# Changing a nanobody against a Taibaiella thioredoxin-like protein

The target was a thioredoxin-like protein from Taibaiella, possibly one domain of it: MTRRLAGTIYLLFILLLPFNTGAQVFTDPDKAFAAAAGNNRRVLLVFQGSDWCIPCIRLERQVLSSPRFLQFVQDSLVVLKADFPQRSKIDPALASRYDKLAASFNPEGAFPKILLLSAQQQNLATLAQTGLATEPFIAQIKALLRSYAAKM

The starting nanobody, numbered sequentially along its chain: QVQLVESGGGLVQPGGSLRLSCAASGFTISDVRMGWYRQAPGKQRELVARFFDEDNTEYADSVKGRFTISGDNAKNTVYLQMNSLKPEDTAVYYCNAMIIIYGGGSRRLLYWGQGTQVTVSS

Predicted structure:
């Protein structure tokens, strides 16, 4: 009697546990937009130049890689990092997908450029300030998420 | 001011070879990432090869071992040597340059050539 009841509770507990959606920081566009759609999240699209763009490198090191930002992202947002190296190697198939994103969302070629998109790739907003410290950077994103919450 | 002029396309039988040239002006190719892209009818433009220098080159899986990208700094020209050509290599081939402009915010500008047709058929 007690073993069957314990087994049933264990199974229900497993089924009721929130799945960890895993990493919410992606380099693969298809995986990022699929995760966003599956979890009803917005996508933060970050255009980077990892071997030439000094403000991009600073943003990555000081903000995007920080534990505080990663904790914020885990429950709030999908992040897609699209990198455009000058010298470093990148998978040609991935580079082609990044070129398509840039044609749609960064035709002027600004770096860094950070956009809030819907899971369906609608451009909702471009972040006005990309050089902020971690807490003001998060606050900027939270304000945009509130502004576009009714349109989800 | 920036110009890229492709040449060397044509009709070739399967198994044949072609050498594409991309003559650049308005910048020095050694300062810039260069590339070759192709677009077959009804398909999206795809990356074929990228070149910054001999240590920083990349090829699409579909052309590895058959195509070689190289630069001639004296002529300011990038080449694509295309060997063992297949019907699926039929496309318009475009030269591309990624130019970085520093100052008031970094900018990445893409420049494209006019394209040169490569047709592989018997």
């Amino acid at each position: 009697m007690t073993r069957r009841l314990a087994g049933t509770i264990y199974l229900l507990f497993i089924l009721l546990l929130p799945f960890n959606t895993g990493a919410q920081v992606f380099t693969d566009p298809d995986k990022a937009f699929a995760a966003a759609a599956g979890n009803n999240r917005r996508v933060l699209l970050v255009f980077q130049g990892s071997d030439w763009c000094i403000p991009c490198i600073r943003l990555e090191r000081q903000v995007l890689s920080s534990p505080r930002f990663l904790q914020f992202v885990q429950d709030s947002l999908v992040v897609l990092k699209a990198d455009f190296p000058q010298r470093s190697k990148i998978d040609p198939a991935l580079a082609s997908r990044y070129d398509k994103l840039a044609a749609s969302f960064n035709p002027e070629g600004a770096f860094p450029k950070i956009l809030l998109l819907s899971a369906q790739q609608q451009n909702l907003a471009t972040l006005a300030q990309t050089g902020l410290a971690t807490e003001p950077f998060i606050a900027q994103i939270k304000a945009l998420l509130r502004s576009y919450a009714a349109k989800m | 001011q920036v110009q890229l002029v492709e040449s060397g396309g044509g009709l070739v039988q399967p198994g044949g070879s072609l050498r594409l040239s991309c003559a650049a002006s308005g910048f020095t190719i050694s300062d810039v990432r260069m590339g070759w892209y192709r677009q077959a009818p009804g398909k999206q433009r795809e990356l074929v090869a990228r070149f910054f220098d001999e240590d920083n080159t990349e090829y699409a899986d579909s052309v590895k071992g058959r195509f070689t990208i190289s630069g001639d700094n004296a002529k300011n020209t990038v080449y694509l040597q295309m060997n063992s050509l297949k019907p699926e290599d039929t496309a318009v081939y475009y030269c591309n340059a990624m130019i970085i402009i520093y100052g008031g915010g970094s900018r990445r500008l893409l420049y494209w050539g006019q394209g040169t047709q490569v047709t592989v058929s018997s």

Nothing was measured in the lab; every structure and every effect was a computer prediction.

## Round 1: M98L, R108Y, L109A

All three changes lay in CDR3. The binder's M98 rested on target Q86, and its L109 grazed target E108. Its R108 lay against the target's W52, F84 and F111, with a salt bridge to D99 and a backbone hydrogen bond to G109.

Predicted affinity fell sharply, and the starting design was kept. The variant could not be placed reliably. Tyrosine may have been too rigid for that aromatic cluster, though any of the changes could have contributed.

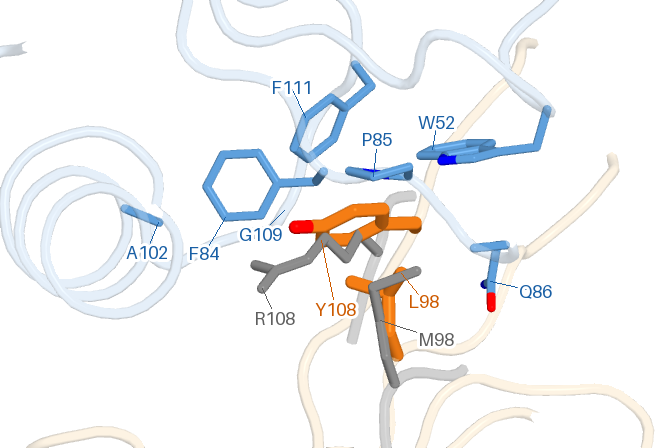
R108Y and M98L near target W52, F84, Q86 and F111, with old side chains gray, new ones orange and target residues blue. Throughout, dashed lines are the polar contacts of just the one model drawn; the description keeps to bonds found in a majority of the models.

## Round 2: Y59H, R108M

In CDR2, Y59 only brushed target P92, while CDR3's R108 spanned the target's aromatic cluster and D99.

Predicted affinity rose, making this the best design so far. H59 stayed peripheral. M108 gave up the salt bridge but kept the aromatic contacts and backbone bond, and binder A60, S106 and L110 gained packing against target P92, F111 and D99, respectively. Methionine, flexible and uncharged, plausibly suited the rings better, although it was not tested alone.

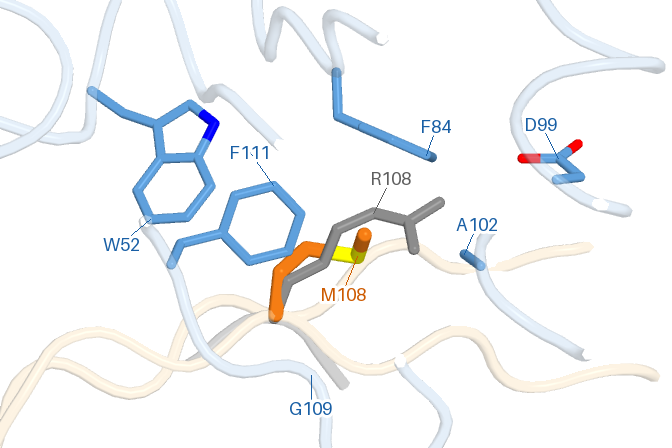
R108M among target W52, F84, D99 and F111.

## Round 3: F52L, I100W, L109R

The binder's F52, in CDR2, covered target Q86 and R87. Its I100, in CDR3, touched target W52 and Q86, and its L109 skimmed target P107 to G109.

The changes were dropped after a large fall in predicted affinity. L52 reached only R87, W100 kept the same partners, and R109 hydrogen-bonded to the target's E108 backbone. Binder M98 and L110 lost contacts, perhaps because the bulky tryptophan displaced the loop.

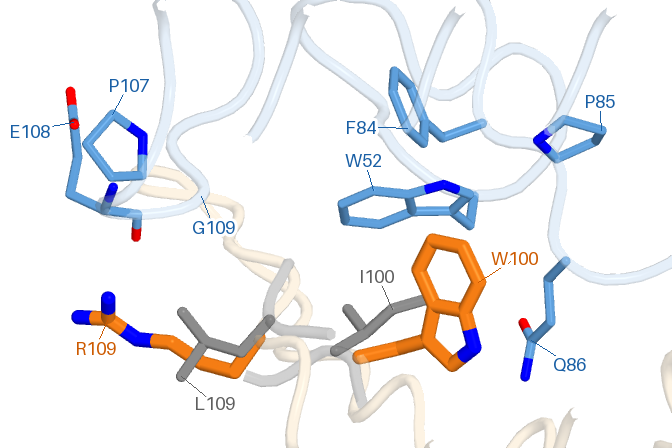
I100W and L109R near target W52, Q86 and E108.

## Round 4: R33M, T57E, E58Y

CDR1's R33 touched target Q86 and hydrogen-bonded to the P85 backbone. In CDR2, T57 grazed target K89, while E58 leaned on K89 and bonded to the I90 backbone.

Predicted affinity held about level, and the round 2 design stayed. M33 lay against Q86 and R87, E57 made no lasting contact, and Y58 retained only K89. New packing may have offset the lost hydrogen bonds.

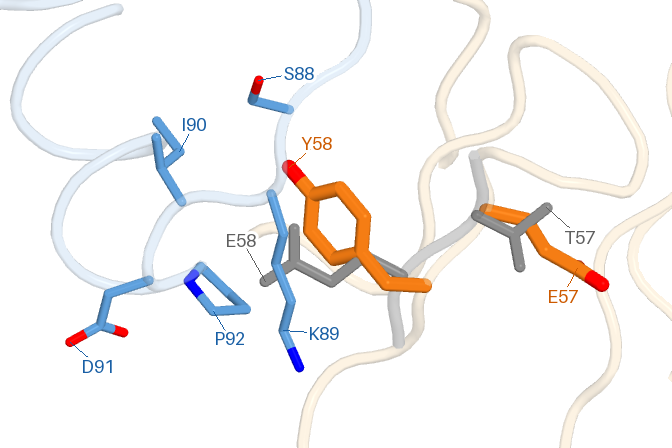
E58Y and T57E beside target K89, I90 and P92.

## Round 5: R50Q, R107I

Both binder arginines hydrogen-bonded to target backbone, R50 in CDR2 to S88 and R107 in CDR3 to E108.

The pair lowered predicted affinity and was discarded. Q50 hardly reached S88 and I90, I107 settled against G109, and binder E58 lost its bond to I90. The likely cost was shedding hydrogen bonds with little packing in return.

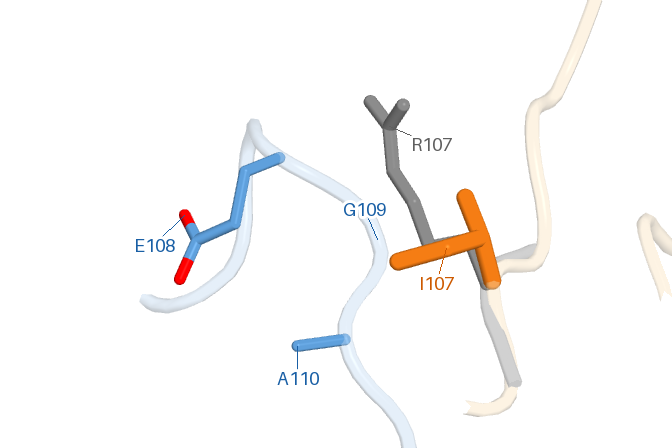
R107I beside target E108, G109 and A110.

## Round 6: N56D, Y102H

CDR2's N56 rested against target R87, and CDR3's Y102 brushed target W52.

With predicted affinity essentially unchanged, neither was kept. H102 had no steady partner, while D56 and binder D53 both formed salt bridges with R87. Such pairs may gain little because the charges must give up water to meet.

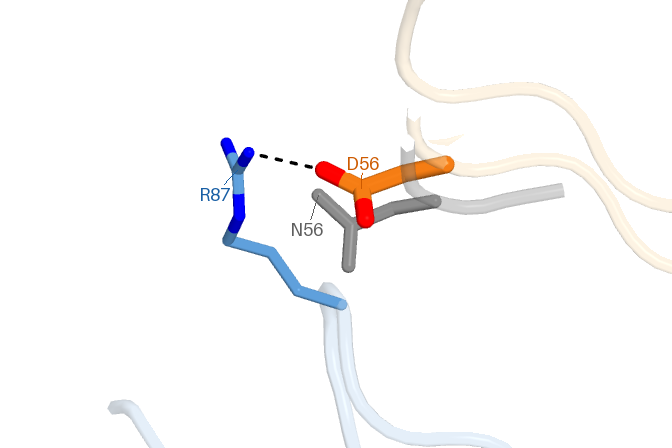
N56D next to target R87.

## Round 7: E58Q, I100K

The binder's E58 held target K89 and the I90 backbone, and its I100 sat against target W52 and Q86.

Predicted affinity dropped steeply, so the round 2 design stood. Q58 preserved the old contacts and added P92, but K100 lost both partners. A charged lysine was probably a poor substitute for hydrophobic contact with tryptophan.

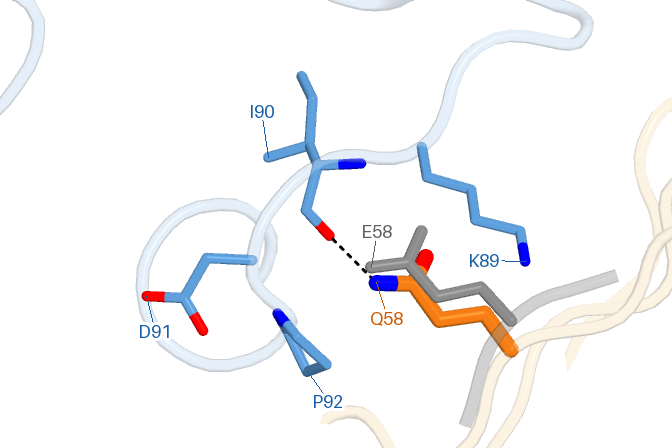
E58Q beside target K89, I90 and P92.

## Round 8: T57D, E58R, M108F

Binder T57 and E58 bordered target K89, with E58 also bonded to I90. Binder M108 nestled against target W52, F84 and F111.

A large fall in predicted affinity ruled this set out, and no dependable pose emerged. R58 might have repelled K89, or the stiff F108 ring might not have fitted where methionine could bend.

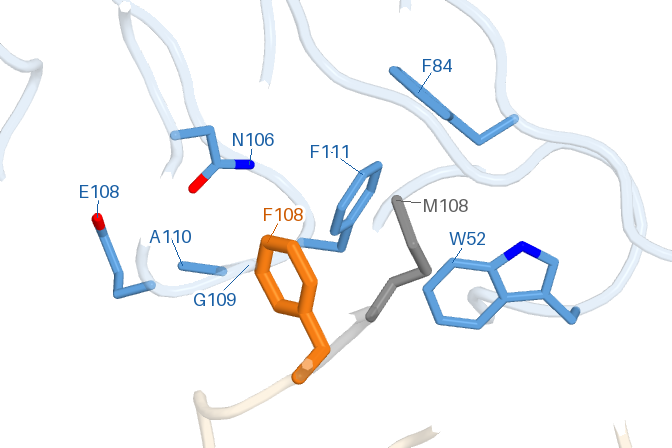
M108F, laid onto the earlier design's pose, among target W52, F84 and F111.

## Round 9: M98I, L110Q

Within CDR3, M98 contacted target Q86 and L110 lay against target D99.

Predicted affinity fell a long way, and both changes were left behind. I98 had no stable contact, and Q110 scarcely reached D99. Shorter, branched isoleucine presumably lacked methionine's reach, while glutamine did not replace leucine's packing.

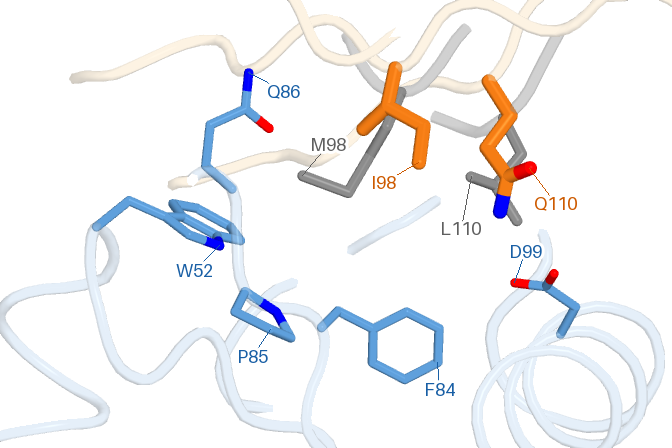
M98I and L110Q near target F84, Q86 and D99.

## Round 10: M98F, Y102G

The binder's M98 touched target Q86, and its Y102 lay at the edge of target W52.

This pair also lowered predicted affinity and was not adopted. F98 added W52 and F84 as partners, G102 made no steady contact, and binder G104 bonded to the backbone of target I54. However, binder S106 and L110 lost packing on target F111 and D99, suggesting that CDR3 had shifted at a net cost.

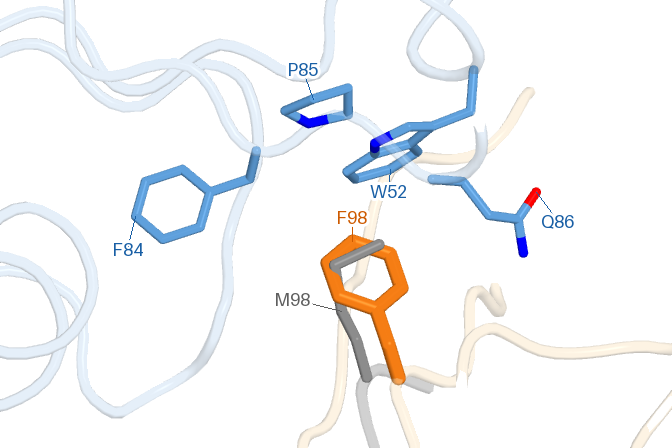
M98F against target W52, F84 and Q86.

## Round 11: E58L, R107V, M108K

Binder E58, R107 and M108 hydrogen-bonded to the backbone of target I90, E108 and G109, respectively, and M108 also occupied the aromatic cluster.

Predicted affinity plunged, leaving the round 2 design in place. With no trustworthy pose, the cause was uncertain, but burying lysine's charge among the rings was a reasonable suspect.

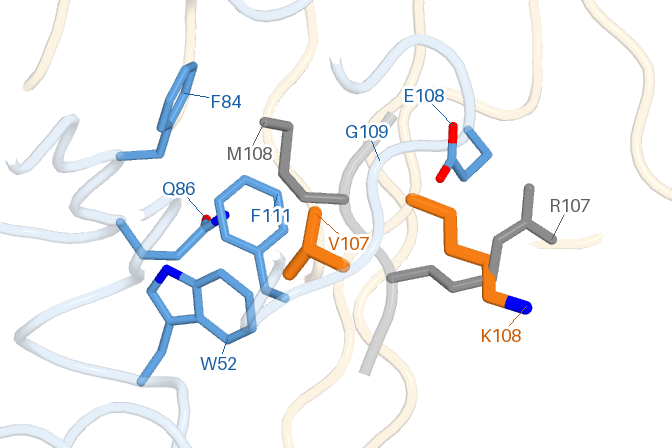
M108K and R107V near target W52, F84, E108 and F111.

## Round 12: E58S, R107K

The binder's E58 touched target K89 and bonded to I90, while its R107 bonded to the target's E108 backbone.

Predicted affinity rose, and this became the best design so far. S58 still touched K89, K107 only skimmed E108 and G109, and binder W112 came against target D99. Both hydrogen bonds disappeared, as did one from binder L47 to target S96, so the contacts did not readily explain the gain.

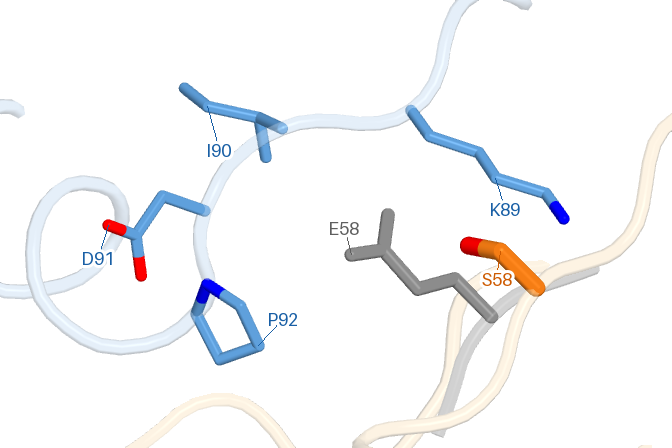
E58S beside target K89, I90 and P92.

## Round 13: G105T, M108K

In CDR3, G105 had no steady target partner, whereas M108 contacted target W52, F84 and F111.

The result was a steep fall in predicted affinity, and neither change survived. Again a variant with K108 could not be placed, strengthening the suspicion against lysine, although replacing glycine could also have strained the loop.

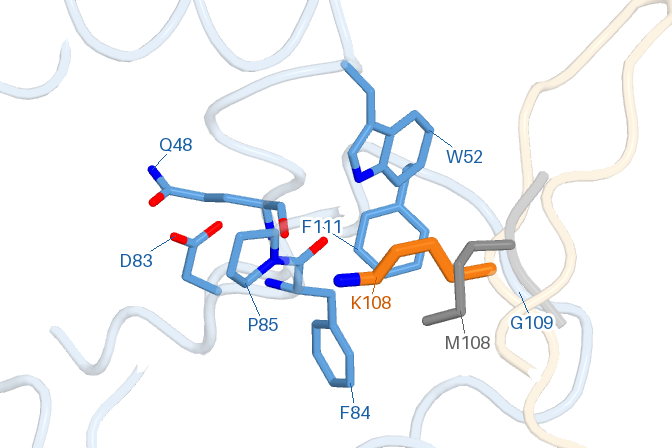
M108K, laid onto the earlier design's pose, near target W52, F84 and F111.

## Round 14: S58Q, L110R

Binder S58 rested on target K89, and binder L110 on target D99.

Predicted affinity fell, so the round 12 design remained. Q58 recovered the I90 backbone bond and R110 made a salt bridge with D99, but framework contacts rearranged and binder N56 left target R87. The longer side chains may have nudged the nanobody into a less favorable position.

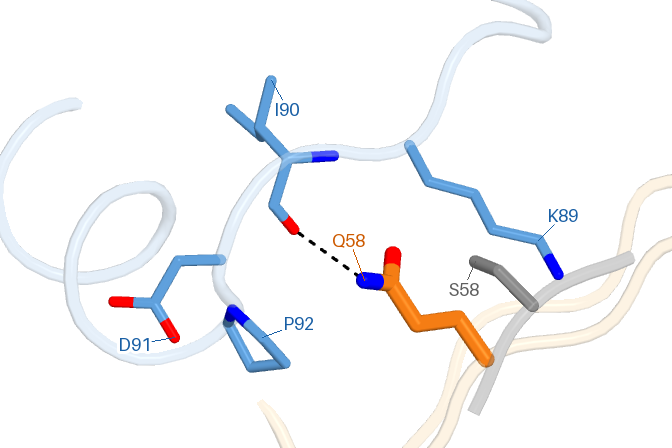
S58Q beside target K89, I90 and P92.

## Round 15: F52R, K107S

The binder's F52 covered target Q86 and R87, and its K107 lightly touched target E108 and G109.

Both were rejected when predicted affinity fell heavily. S107 made only glancing contacts. R52 hydrogen-bonded to Q86 but brought its positive charge close to target R87, and that repulsion was a likely contributor.

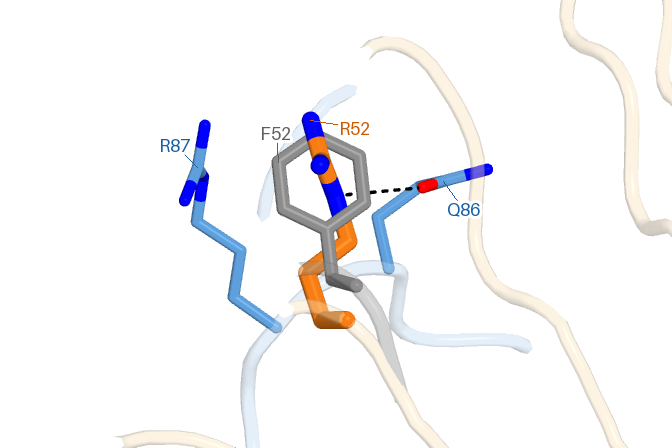
F52R next to target Q86 and R87.

## Round 16: S106G, M108R

Binder S106 shared a backbone hydrogen bond with target F111. Binder M108 had one with G109 and filled the aromatic cluster.

Predicted affinity was far lower, and the round 12 design was retained. Both backbone bonds persisted, but R108 missed W52 and did not regain its original salt bridge. Poorer packing and a floppier loop from the glycine could each have mattered.

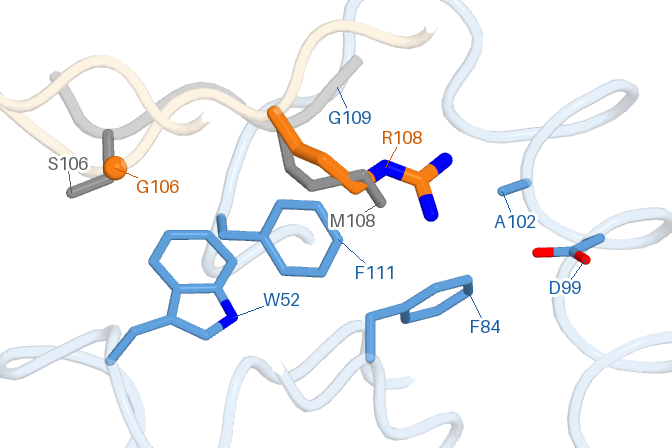
M108R and S106G near target W52, F84, D99 and F111.

## Round 17: R50M, S106P, L110H

The binder's R50 now only brushed target P85, I90 and A95. Its S106 bonded to the F111 backbone, and its L110 lay on D99.

Predicted affinity rose, giving a new best design so far. M50 packed against I90, H110 hydrogen-bonded to D99, and binder S58 bonded to the I90 backbone. P106 kept the F111 bond while adding contacts with target W52, C53 and P55. Proline may have stiffened CDR3 as well as covering that hydrophobic patch, but the three contributions could not be separated.

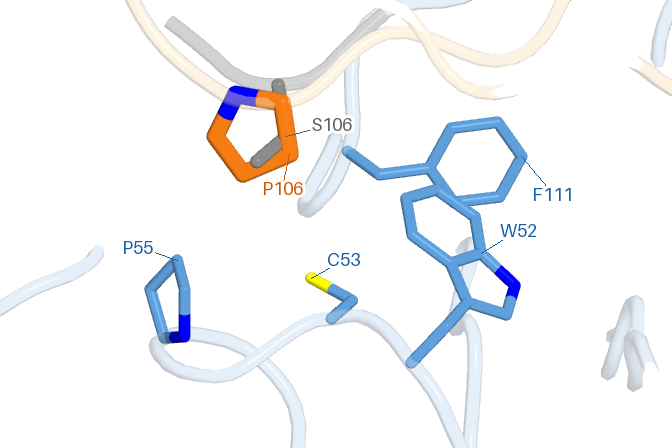
S106P against target W52, C53, P55 and F111.

## Round 18: F52L, D55E, I100T

Binder F52 covered target Q86 and R87, binder D55 grazed target K89, and binder I100 touched target W52 and Q86.

Predicted affinity showed no clear change, and the set was not carried forward. L52 lay along R87, S88 and K89, E55 had no steady partner, and T100 kept W52, now joined by binder Y102. These shifts apparently balanced the contacts lost with Q86.

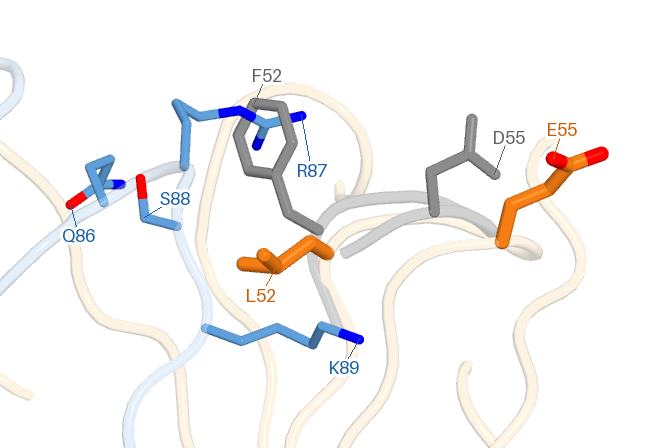
F52L and D55E along target Q86 to K89.

## The final design

The round 17 design was the best overall, with a confidently modelled interface and far higher predicted affinity than the start. It carried R50M, E58S, Y59H, S106P, R107K, R108M and L110H.

Its sequence: QVQLVESGGGLVQPGGSLRLSCAASGFTISDVRMGWYRQAPGKQRELVAMFFDEDNTSHADSVKGRFTISGDNAKNTVYLQMNSLKPEDTAVYYCNAMIIIYGGGPKMLHYWGQGTQVTVSS

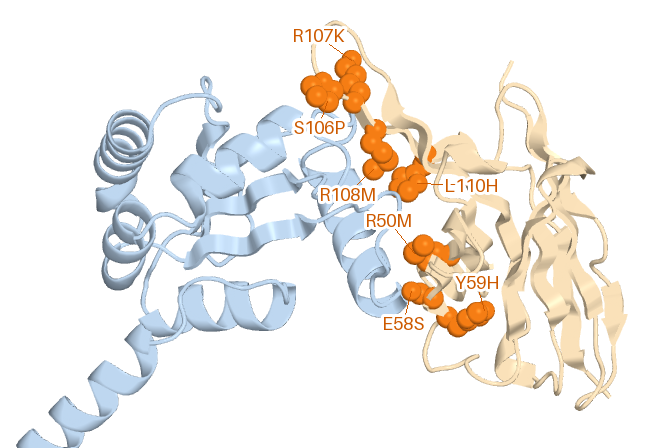
The final complex, with the target pale blue, the binder pale orange and side chains that differ from the start as orange spheres.

## What this target wants from a binder

Because changes always came in groups, these preferences are inferences. At the target's W52, F84 and F111, the predictions favored hydrophobic CDR3 side chains: flexible methionine at binder 108, methionine at 98 and proline at 106, with backbone bonds to target G109 and F111. Binder 100 suited a modest, uncharged residue, isoleucine or possibly threonine.

Along the target's Q86 to P92 stretch, they favored methionine at binder 50, phenylalanine or possibly leucine at 52, and a small serine at 58, with binder R33 and N56 against Q86 and R87. Target D99 was best met by hydrogen bonds from binder H110 and Y37, while framework Q44 and L47 braced against target K100, P92 and S96.

The predictions argued against charged or aromatic residues at binder 108, lysine or tryptophan at 100, replacing M98, and positive charge facing target R87. Adding salt bridges to R87 or D99 brought no predicted gain in the variants tried.